Scientist: The target is a glutamyl-tRNA amidotransferase from an unclassified member of candidate division Zixibacteria: MTLKDRISEDLKGAIKSGDKPRLSVVRLLKSEIINKEIQKGGELEEDEIFALLSSMIKKRKEALEQFRSADRQDLVDRETKELEILCGYQPAQLTEAELQQLIDETIGEIGADDISVLGKVMKTVMPKVRGRAEGALVRDMVAKCLKSA

The starting design is a 94-residue minibinder: SNVSLDETDDFIIAAIKSIYAKKGIPLSEDDEIELIDIAMSFAQNLPYGLQAAKYYWKELREKAGEKIAEELVDEIEKFFRERGVKVPKSYRRQ

In silico complex, binder last:
């Protein structure tokens, strides 16, 4: 079952069950995929869908912080539920140990020994991460490795 | 926005049921769910995304036929207009 097939089946299930938070967020995810496919002129690869999902999750986390700051608990509760549902479509996340190994291997391949090449290391490692770790965590770990050299 | 997604979804479900009941046309549960899915996606995009609205307009016509699809989108447009949401009609052009 592809990710797109799973999304479609989950959407039908949410309609049947009347699960409004699930219906709302899964339909938005499906809509964003279709919009991107129209812009591309073809089907998205699964890695492209994971990148879109990561972006949607980031935006919702930012919105959640704003709702908390505004003391809007009704919006916090709804947004938290929808965020949990979105996170359920993410690929299995790398452990910190797995991510550290990938970073060490990449640094070794490049021969990177200095913080000034952080951008080059990030450009090489992020495609290998494939949505299985947050970019901010990867950047922090790479920076620490380059500073300790 | 003057309209919630939940309110819009409830309206779409009721509109589909009403149209098919008035016409006496049977609609299986699976076909009903699929049509609801397409119509909700259409309504979500209608105020904001012309290309996506055109995509779902094609899907509605393929699923329900021209006459029912026209009637359904007429009801959805009316729902938005009554709530102060402006919607284009250009999605129906070619």
């Amino acid at each position: 079952m592809t990710l797109k097939d799973r999304i479609s089946e989950d959407l039908k299930g949410a309609i049947k069950s009347g699960d409004k938070p699930r219906l709302s967020v899964v339909r938005l995810l499906k809509s964003e995929i279709i919009n991107k496919e129209i812009q591309k002129g073809g089907e998205l690869e699964e890695d492209e869908i994971f990148a879109l999902l990561s972006s949607m999750i980031k935006k919702r986390k930012e919105a959640l912080e704003q709702f908390r700051s505004a003391d809007r608990q009704d919006l916090v509760d709804r947004e938290t539920k929808e965020l949990e549902i979105l996170c359920g479509y993410q690929p299995a996340q790398l452990t910190e140990a797995e991510l550290q190994q990938l970073i060490d291997e990449t640094i070794g391949e490049i021969g990177a020994d200095d913080i000034s090449v952080l951008g080059k290391v990030m450009k090489t490692v992020m495609p290998k991460v494939r949505g299985r770790a947050e970019g901010a965590l990867v950047r922090d770990m790479v920076a620490k490795c380059l500073k300790s050299a | 926005s003057n309209v919630s997604l939940d309110e819009t979804d409830d309206f779409i479900i009721a509109a589909i049921k009403s149209i098919y009941a008035k016409k006496g046309i049977p609609l299986s549960e699976d076909d009903e769910i699929e049509l609801i899915d397409i119509a909700m996606s259409f309504a979500q995009n209608l105020p904001y995304g012309l290309q996506a609205a055109k995509y779902y307009w094609k899907e509605l016509r393929e699923k329900a036929g021209e006459k029912i699809a026209e009637e359904l989108v007429d009801e959805i447009e009316k729902f938005f207009r009554e709530r102060g949401v402006k919607v284009p009609k250009s999605y129906r052009r070619q």

Where do they meet?

Colleague: On a helical surface of the target, where the positively charged K20, R27, K30 and R78 lie among hydrophobic residues such as I15, L23, I34 and I38. The binder brings aspartates from helix 1, polar and nonpolar side chains from helix 2, and Q51, Y55 and Y56 from helix 3. All structures and binding effects here are computed, not measured.

Scientist: What do the mutations D6S, D37K and M40N do together?

Colleague: That variant is predicted to bind far worse than the start. Originally, D6 and D37 form salt bridges with target R78 and K30, while M40 rests against target L23 and R27. The variant cannot be placed reliably, so charge repulsion and lost hydrophobic contact are only plausible explanations.

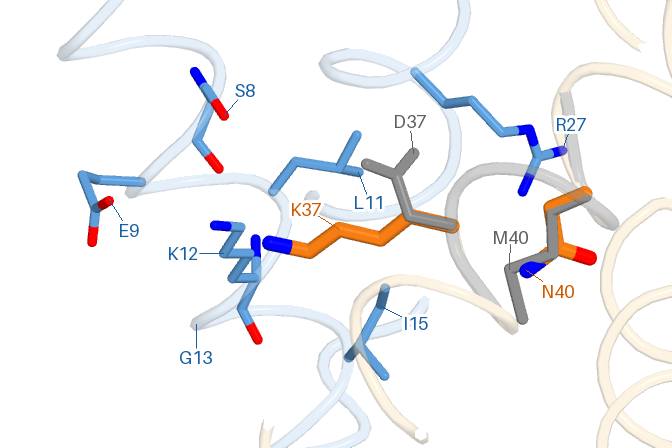
D37K and M40N laid onto the earlier pose near target L11, K12, I15 and R27, with old side chains gray, new ones orange and target residues blue. Each close-up shows one of several predicted models, with close polar atoms joined by dashes; the discussion ignores those that don't recur across predictions.

Scientist: And M40F alone?

Colleague: It is expected to be a weaker binder than the start. Phenylalanine keeps methionine's contact with target R27 but loses target L23. Salt bridges from binder helix 1 rearrange, and binder Q44 loses its hydrogen bond to R27, suggesting that the rigid ring fits awkwardly.

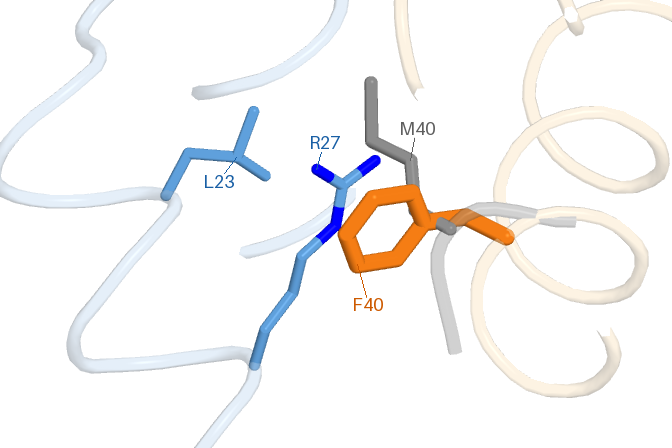
M40F beside target L23 and R27.

Scientist: What about I33V, M40L and Y56A?

Colleague: They are predicted to diminish binding, so the starting design stays. V33 and L40 touch the same target residues as their predecessors, but A56 gives up tyrosine's contact with target I34. The missing ring is a reasonable suspect, though its effect isn't isolated.

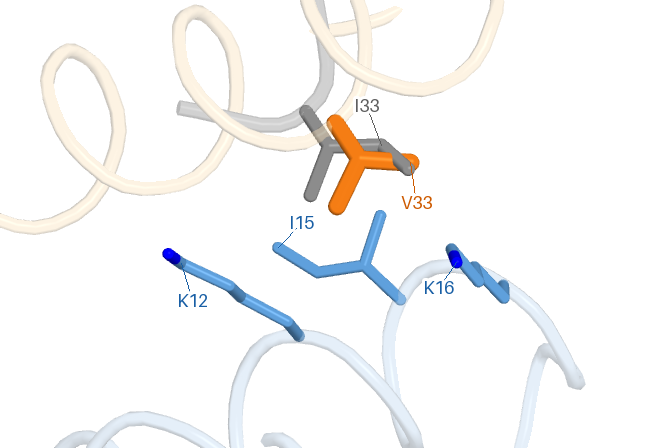
I33V beside target K12, I15 and K16.

Scientist: How does D37Q fare?

Colleague: Predicted binding is essentially unchanged, and the mutation is not kept. On helix 2, glutamine still touches target L11 but loses the salt bridge to target K30, while binder D9 picks up target L23. The charge at position 37 seems dispensable here.

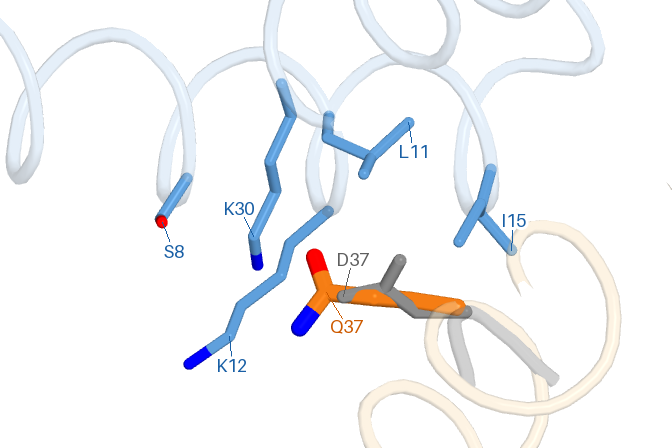
D37Q near target L11, I15 and K30.

Scientist: What happens with Q51P?

Colleague: It is predicted to boost binding, giving the best design so far. Proline lies against target I38, as glutamine did. The backbone of binder A52 gains a hydrogen bond to target N35, and binder Y56 shifts from target I34 to K30. Proline restricts the backbone, which may settle this part of helix 3 in a useful position.

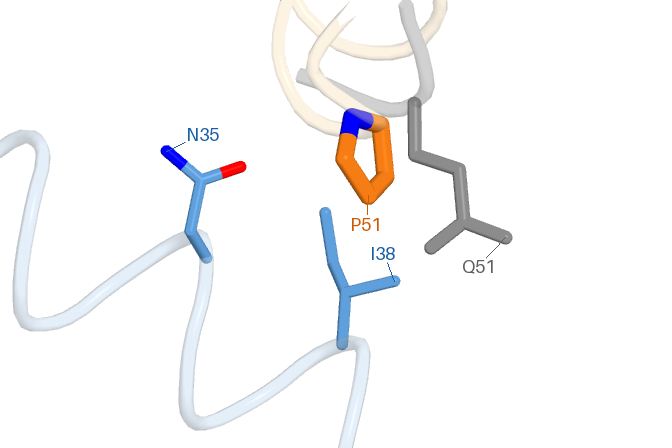
Q51P beside target N35 and I38.

Scientist: Suppose M40I and N45D are added to that.

Colleague: The variant is expected to be a stronger binder, and both mutations carry forward. On helix 2, I40 retains target L23 and R27 and also reaches I15. D45 hydrogen-bonds to target S31 and N35, as asparagine did, but its charged group may be a better acceptor. Binder S41 also gains a hydrogen bond to target K30, and binder Y56 regains target I34. Either mutation could be responsible.

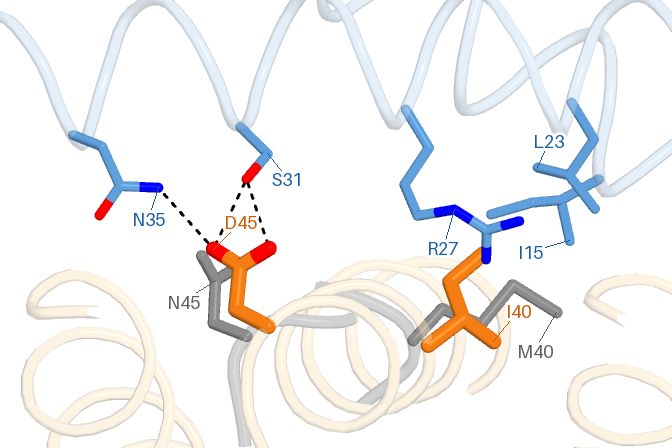
M40I and N45D with target I15, L23, R27, S31 and N35.

Scientist: What do D6A and D9K do?

Colleague: The pair is predicted to diminish binding sharply compared with the best design so far. It removes the helix 1 acids that pair with target R78 and R27. No dependable pose emerges, but a lysine facing R27 would plausibly turn attraction into repulsion.

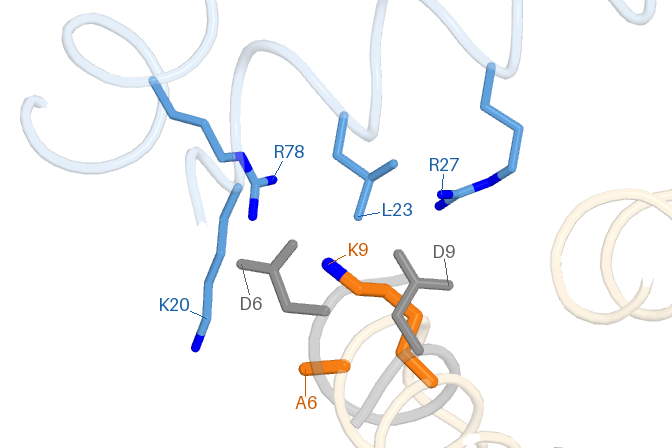
D6A and D9K with target K20, L23, R27 and R78.

Scientist: And E70L?

Colleague: It is predicted to bind about equally well and is set aside. Position 70 is on helix 4, where neither side chain makes lasting contact with the target. A new contact between binder P51 and target N35 brings no evident benefit.

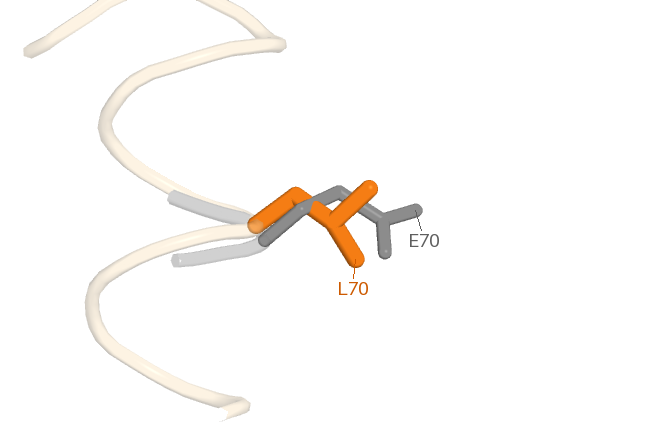
E70L, with no target residue close enough to draw.

Scientist: What comes of D45A?

Colleague: It is expected to be a much weaker binder. Alanine cannot make aspartate's hydrogen bonds to target S31 and N35, and binder S41 and Y56 both lose hold of target K30. As a lone mutation, it suggests that this polar side chain anchors the surrounding interface. D45 stays.

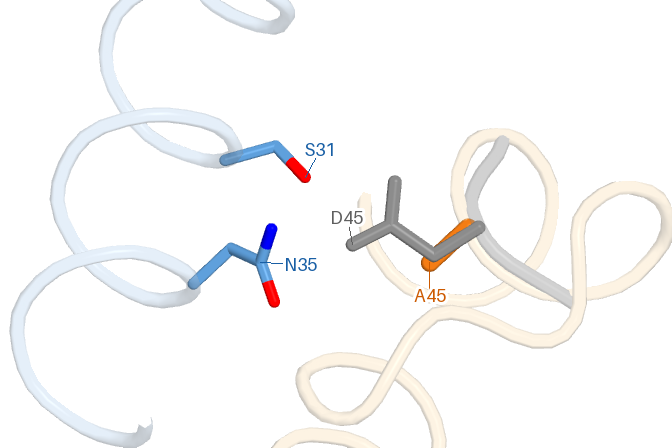
D45A beside target S31 and N35.

Scientist: How about P47L, Y56F and E70L together?

Colleague: That variant is predicted to bind better and becomes the best design so far. F56 lies against target K30 and I34 just as tyrosine did, positions 47 and 70 remain without steady target contact, and the backbone of binder I40 gains a hydrogen bond to target R27. Shedding the hydroxyl may suit this packing site, or replacing proline may relax helix 2. E70L alone made no clear difference, but the contacts don't settle the credit.

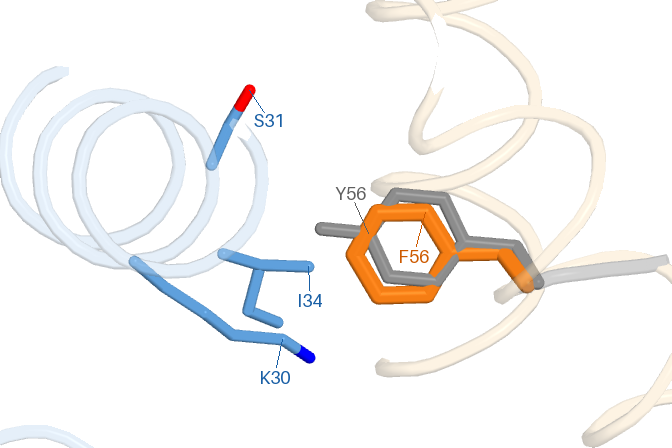
Y56F beside target K30, S31 and I34.

Scientist: From there, what do L5F, A52E and F56I give?

Colleague: A variant predicted to bind far worse. F5 sits more fully against target R27 than leucine did, but helix 3 loses much of its grip. A52 had touched target I34 and bonded to N35, F56 had touched target K30 and I34, and neither replacement holds a steady contact. Glutamate may be too large and polar for alanine's place, and isoleucine may lack the ring's reach.

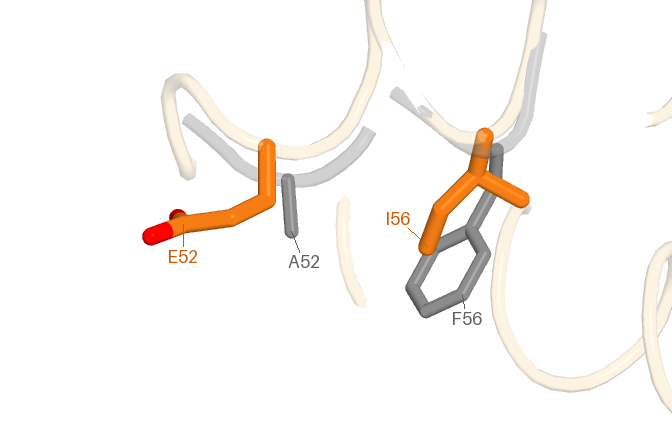
A52E and F56I, with the old binder laid onto the new pose and no target residue close enough to draw.

Scientist: What about D10S with D37Y?

Colleague: They are predicted to diminish binding. Serine loses D10's salt bridge to target K20. Tyrosine touches target L11 and K30 but gives up the salt bridge to K30, whose hydrogen bond with binder S41 also goes. Since uncharged Q37 was tolerated earlier, tyrosine's bulk or the loss of D10 seems a likelier cause than the missing charge at 37.

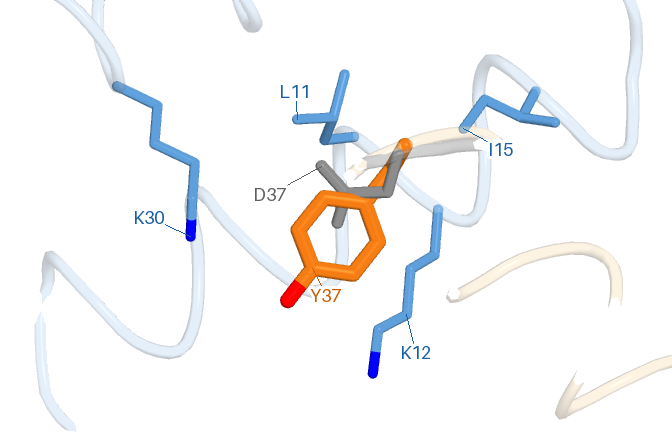
D37Y among target L11, K12, I15 and K30.

Scientist: And S18G with E29A?

Colleague: Binding is expected to stay about the same, and neither is retained. These positions, on helices 1 and 2, have no persistent contact with the target before or after, which probably explains the tolerance.

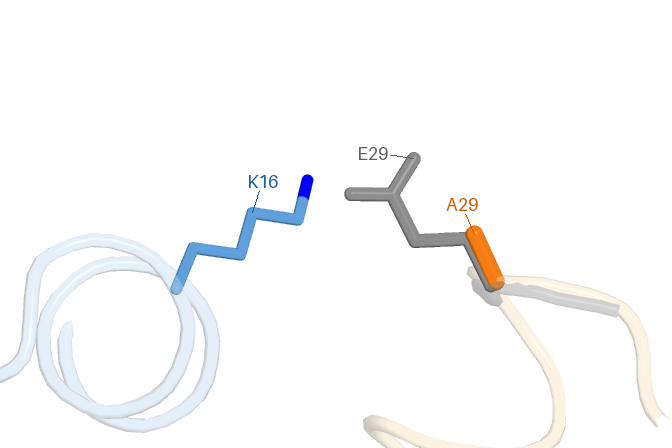
E29A with target K16.

Scientist: What if E29A comes with I40M?

Colleague: That variant is predicted to bind comparably, so the best design so far stands. Position 29 still has no steady partner. Methionine keeps target I15 and L23 but loses isoleucine's packing and backbone hydrogen bond with target R27. Both side chains seem acceptable, which hints that N45D mattered more than M40I earlier, although the surrounding sequence has since changed.

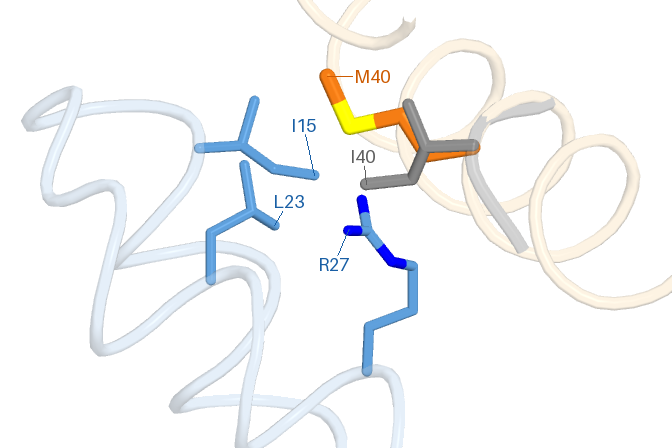
I40M beside target I15, L23 and R27.

Scientist: How do L5E, D37E and F56Y fare?

Colleague: The result is expected to be a weaker binder. Where L5 only grazed target R27, E5 forms a salt bridge with it and a hydrogen bond to target S24. E37 keeps aspartate's partners and adds target K12. However, Y56 loses target K30, and binder I40 and S41 lose their hydrogen bonds to target R27 and K30. The new contacts apparently fail to make up for the disturbed ones.

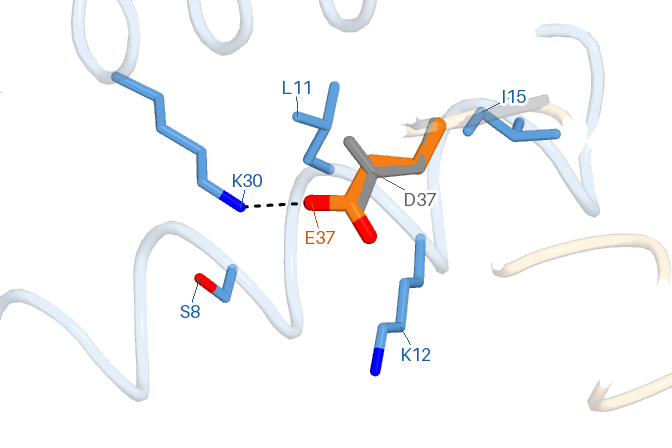
D37E among target S8, L11, K12, I15 and K30.

Scientist: What does F56P do?

Colleague: It is predicted to diminish binding greatly. The ring's contacts with target K30 and I34 vanish, along with hydrogen bonds from binder I40, S41 and D45 to target R27, K30 and N35, respectively. Unlike at position 51, proline here removes an aromatic surface and probably distorts helix 3, since it cannot donate a backbone hydrogen bond.

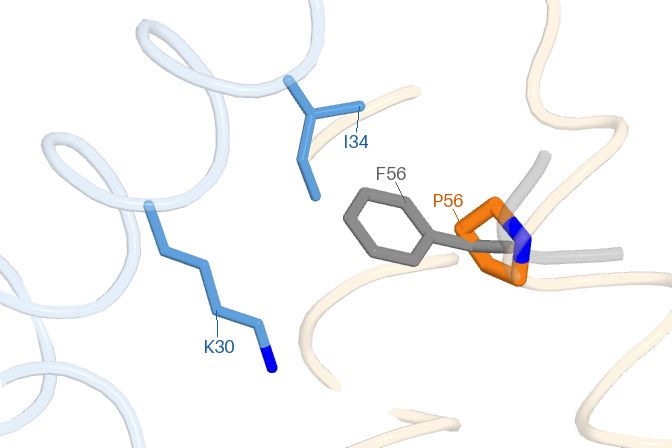
F56P beside target K30 and I34.

Scientist: And I36R with Q44D?

Colleague: That variant is predicted to bind much worse. On helix 2, I36 had nestled against target I15, while Q44 lay along target R27 and L28 and hydrogen-bonded to R27. Now R36 only brushes I15, D44 hardly reaches R27, and binder D6 and D10 lose target K20. Arginine probably suits the hydrophobic patch poorly, and aspartate may be too short despite its complementary charge.

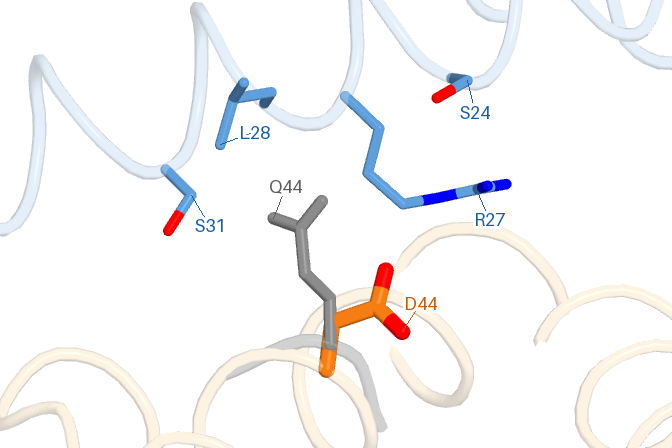
Q44D near target S24, R27, L28 and S31.

Scientist: What about D9E, I36L and Y55M?

Colleague: Together they are expected to make a far weaker binder. L36 and M55 keep their contacts with target I15 and I34, but the longer E9 switches its salt bridge from target R27 to K20. Binder D37 and S41 now engage R27, while D37 loses target L11 and binder I40 loses target I15 and L23. Even conservative mutations seem able to shift helix 2 on its hydrophobic seat, though none can be blamed individually.

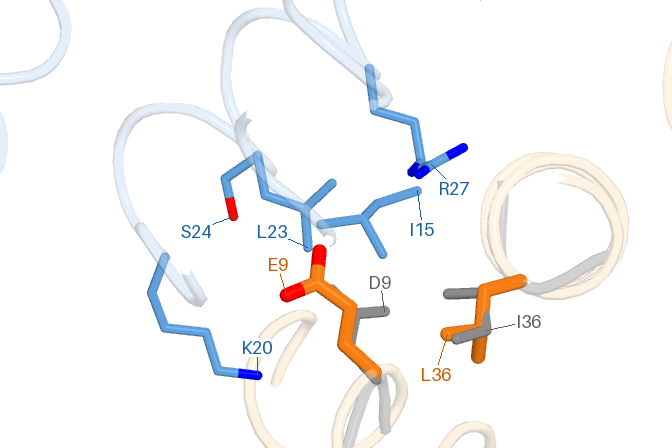
D9E and I36L with target I15, K20, L23, S24 and R27.

Scientist: Which design is best overall?

Colleague: The one carrying M40I, N45D, P47L, Q51P, Y56F and E70L. It is predicted to bind far better than the start, with a confidently modelled interface. Its sequence is: SNVSLDETDDFIIAAIKSIYAKKGIPLSEDDEIELIDIAISFAQDLLYGLPAAKYFWKELREKAGEKIALELVDEIEKFFRERGVKVPKSYRRQ

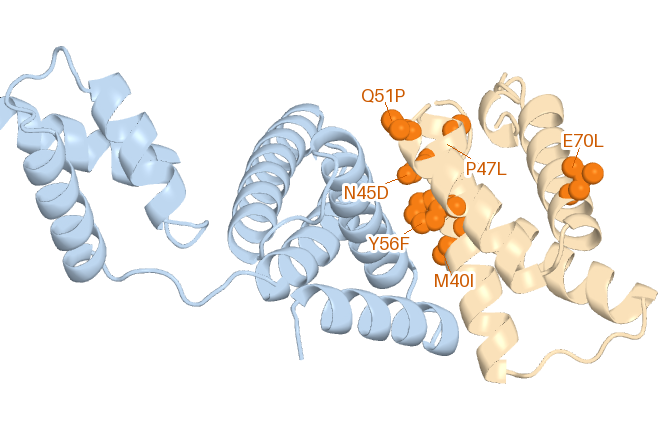
The final complex, with the target pale blue, the binder pale orange and side chains that differ from the start as orange spheres.

Scientist: So what does this target want from a binder?

Colleague: On helix 1, the predictions favor keeping aspartates at 6, 9 and 10, facing target R78, R27 and K20, though these were only changed alongside other positions.

On helix 2, they favor aliphatic side chains at 33 and 36 against target I15, isoleucine or methionine at 40 against target I15 and L23, and glutamine at 44 along target R27 and L28. Position 45 appears to need a hydrogen-bonding partner for target S31 and N35, with aspartate in the best design. Position 37 accepts aspartate or glutamine.

On helix 3, they favor proline at 51 against target I38, a small residue at 52, and aromatic rings at 55 and 56 around target I34, with firmer evidence for 56.

They argue against positive charges facing this basic surface, phenylalanine at 40, alanine at 45 and proline at 56. They also discourage adding contacts at the expense of the existing hydrogen bonds and hydrophobic packing.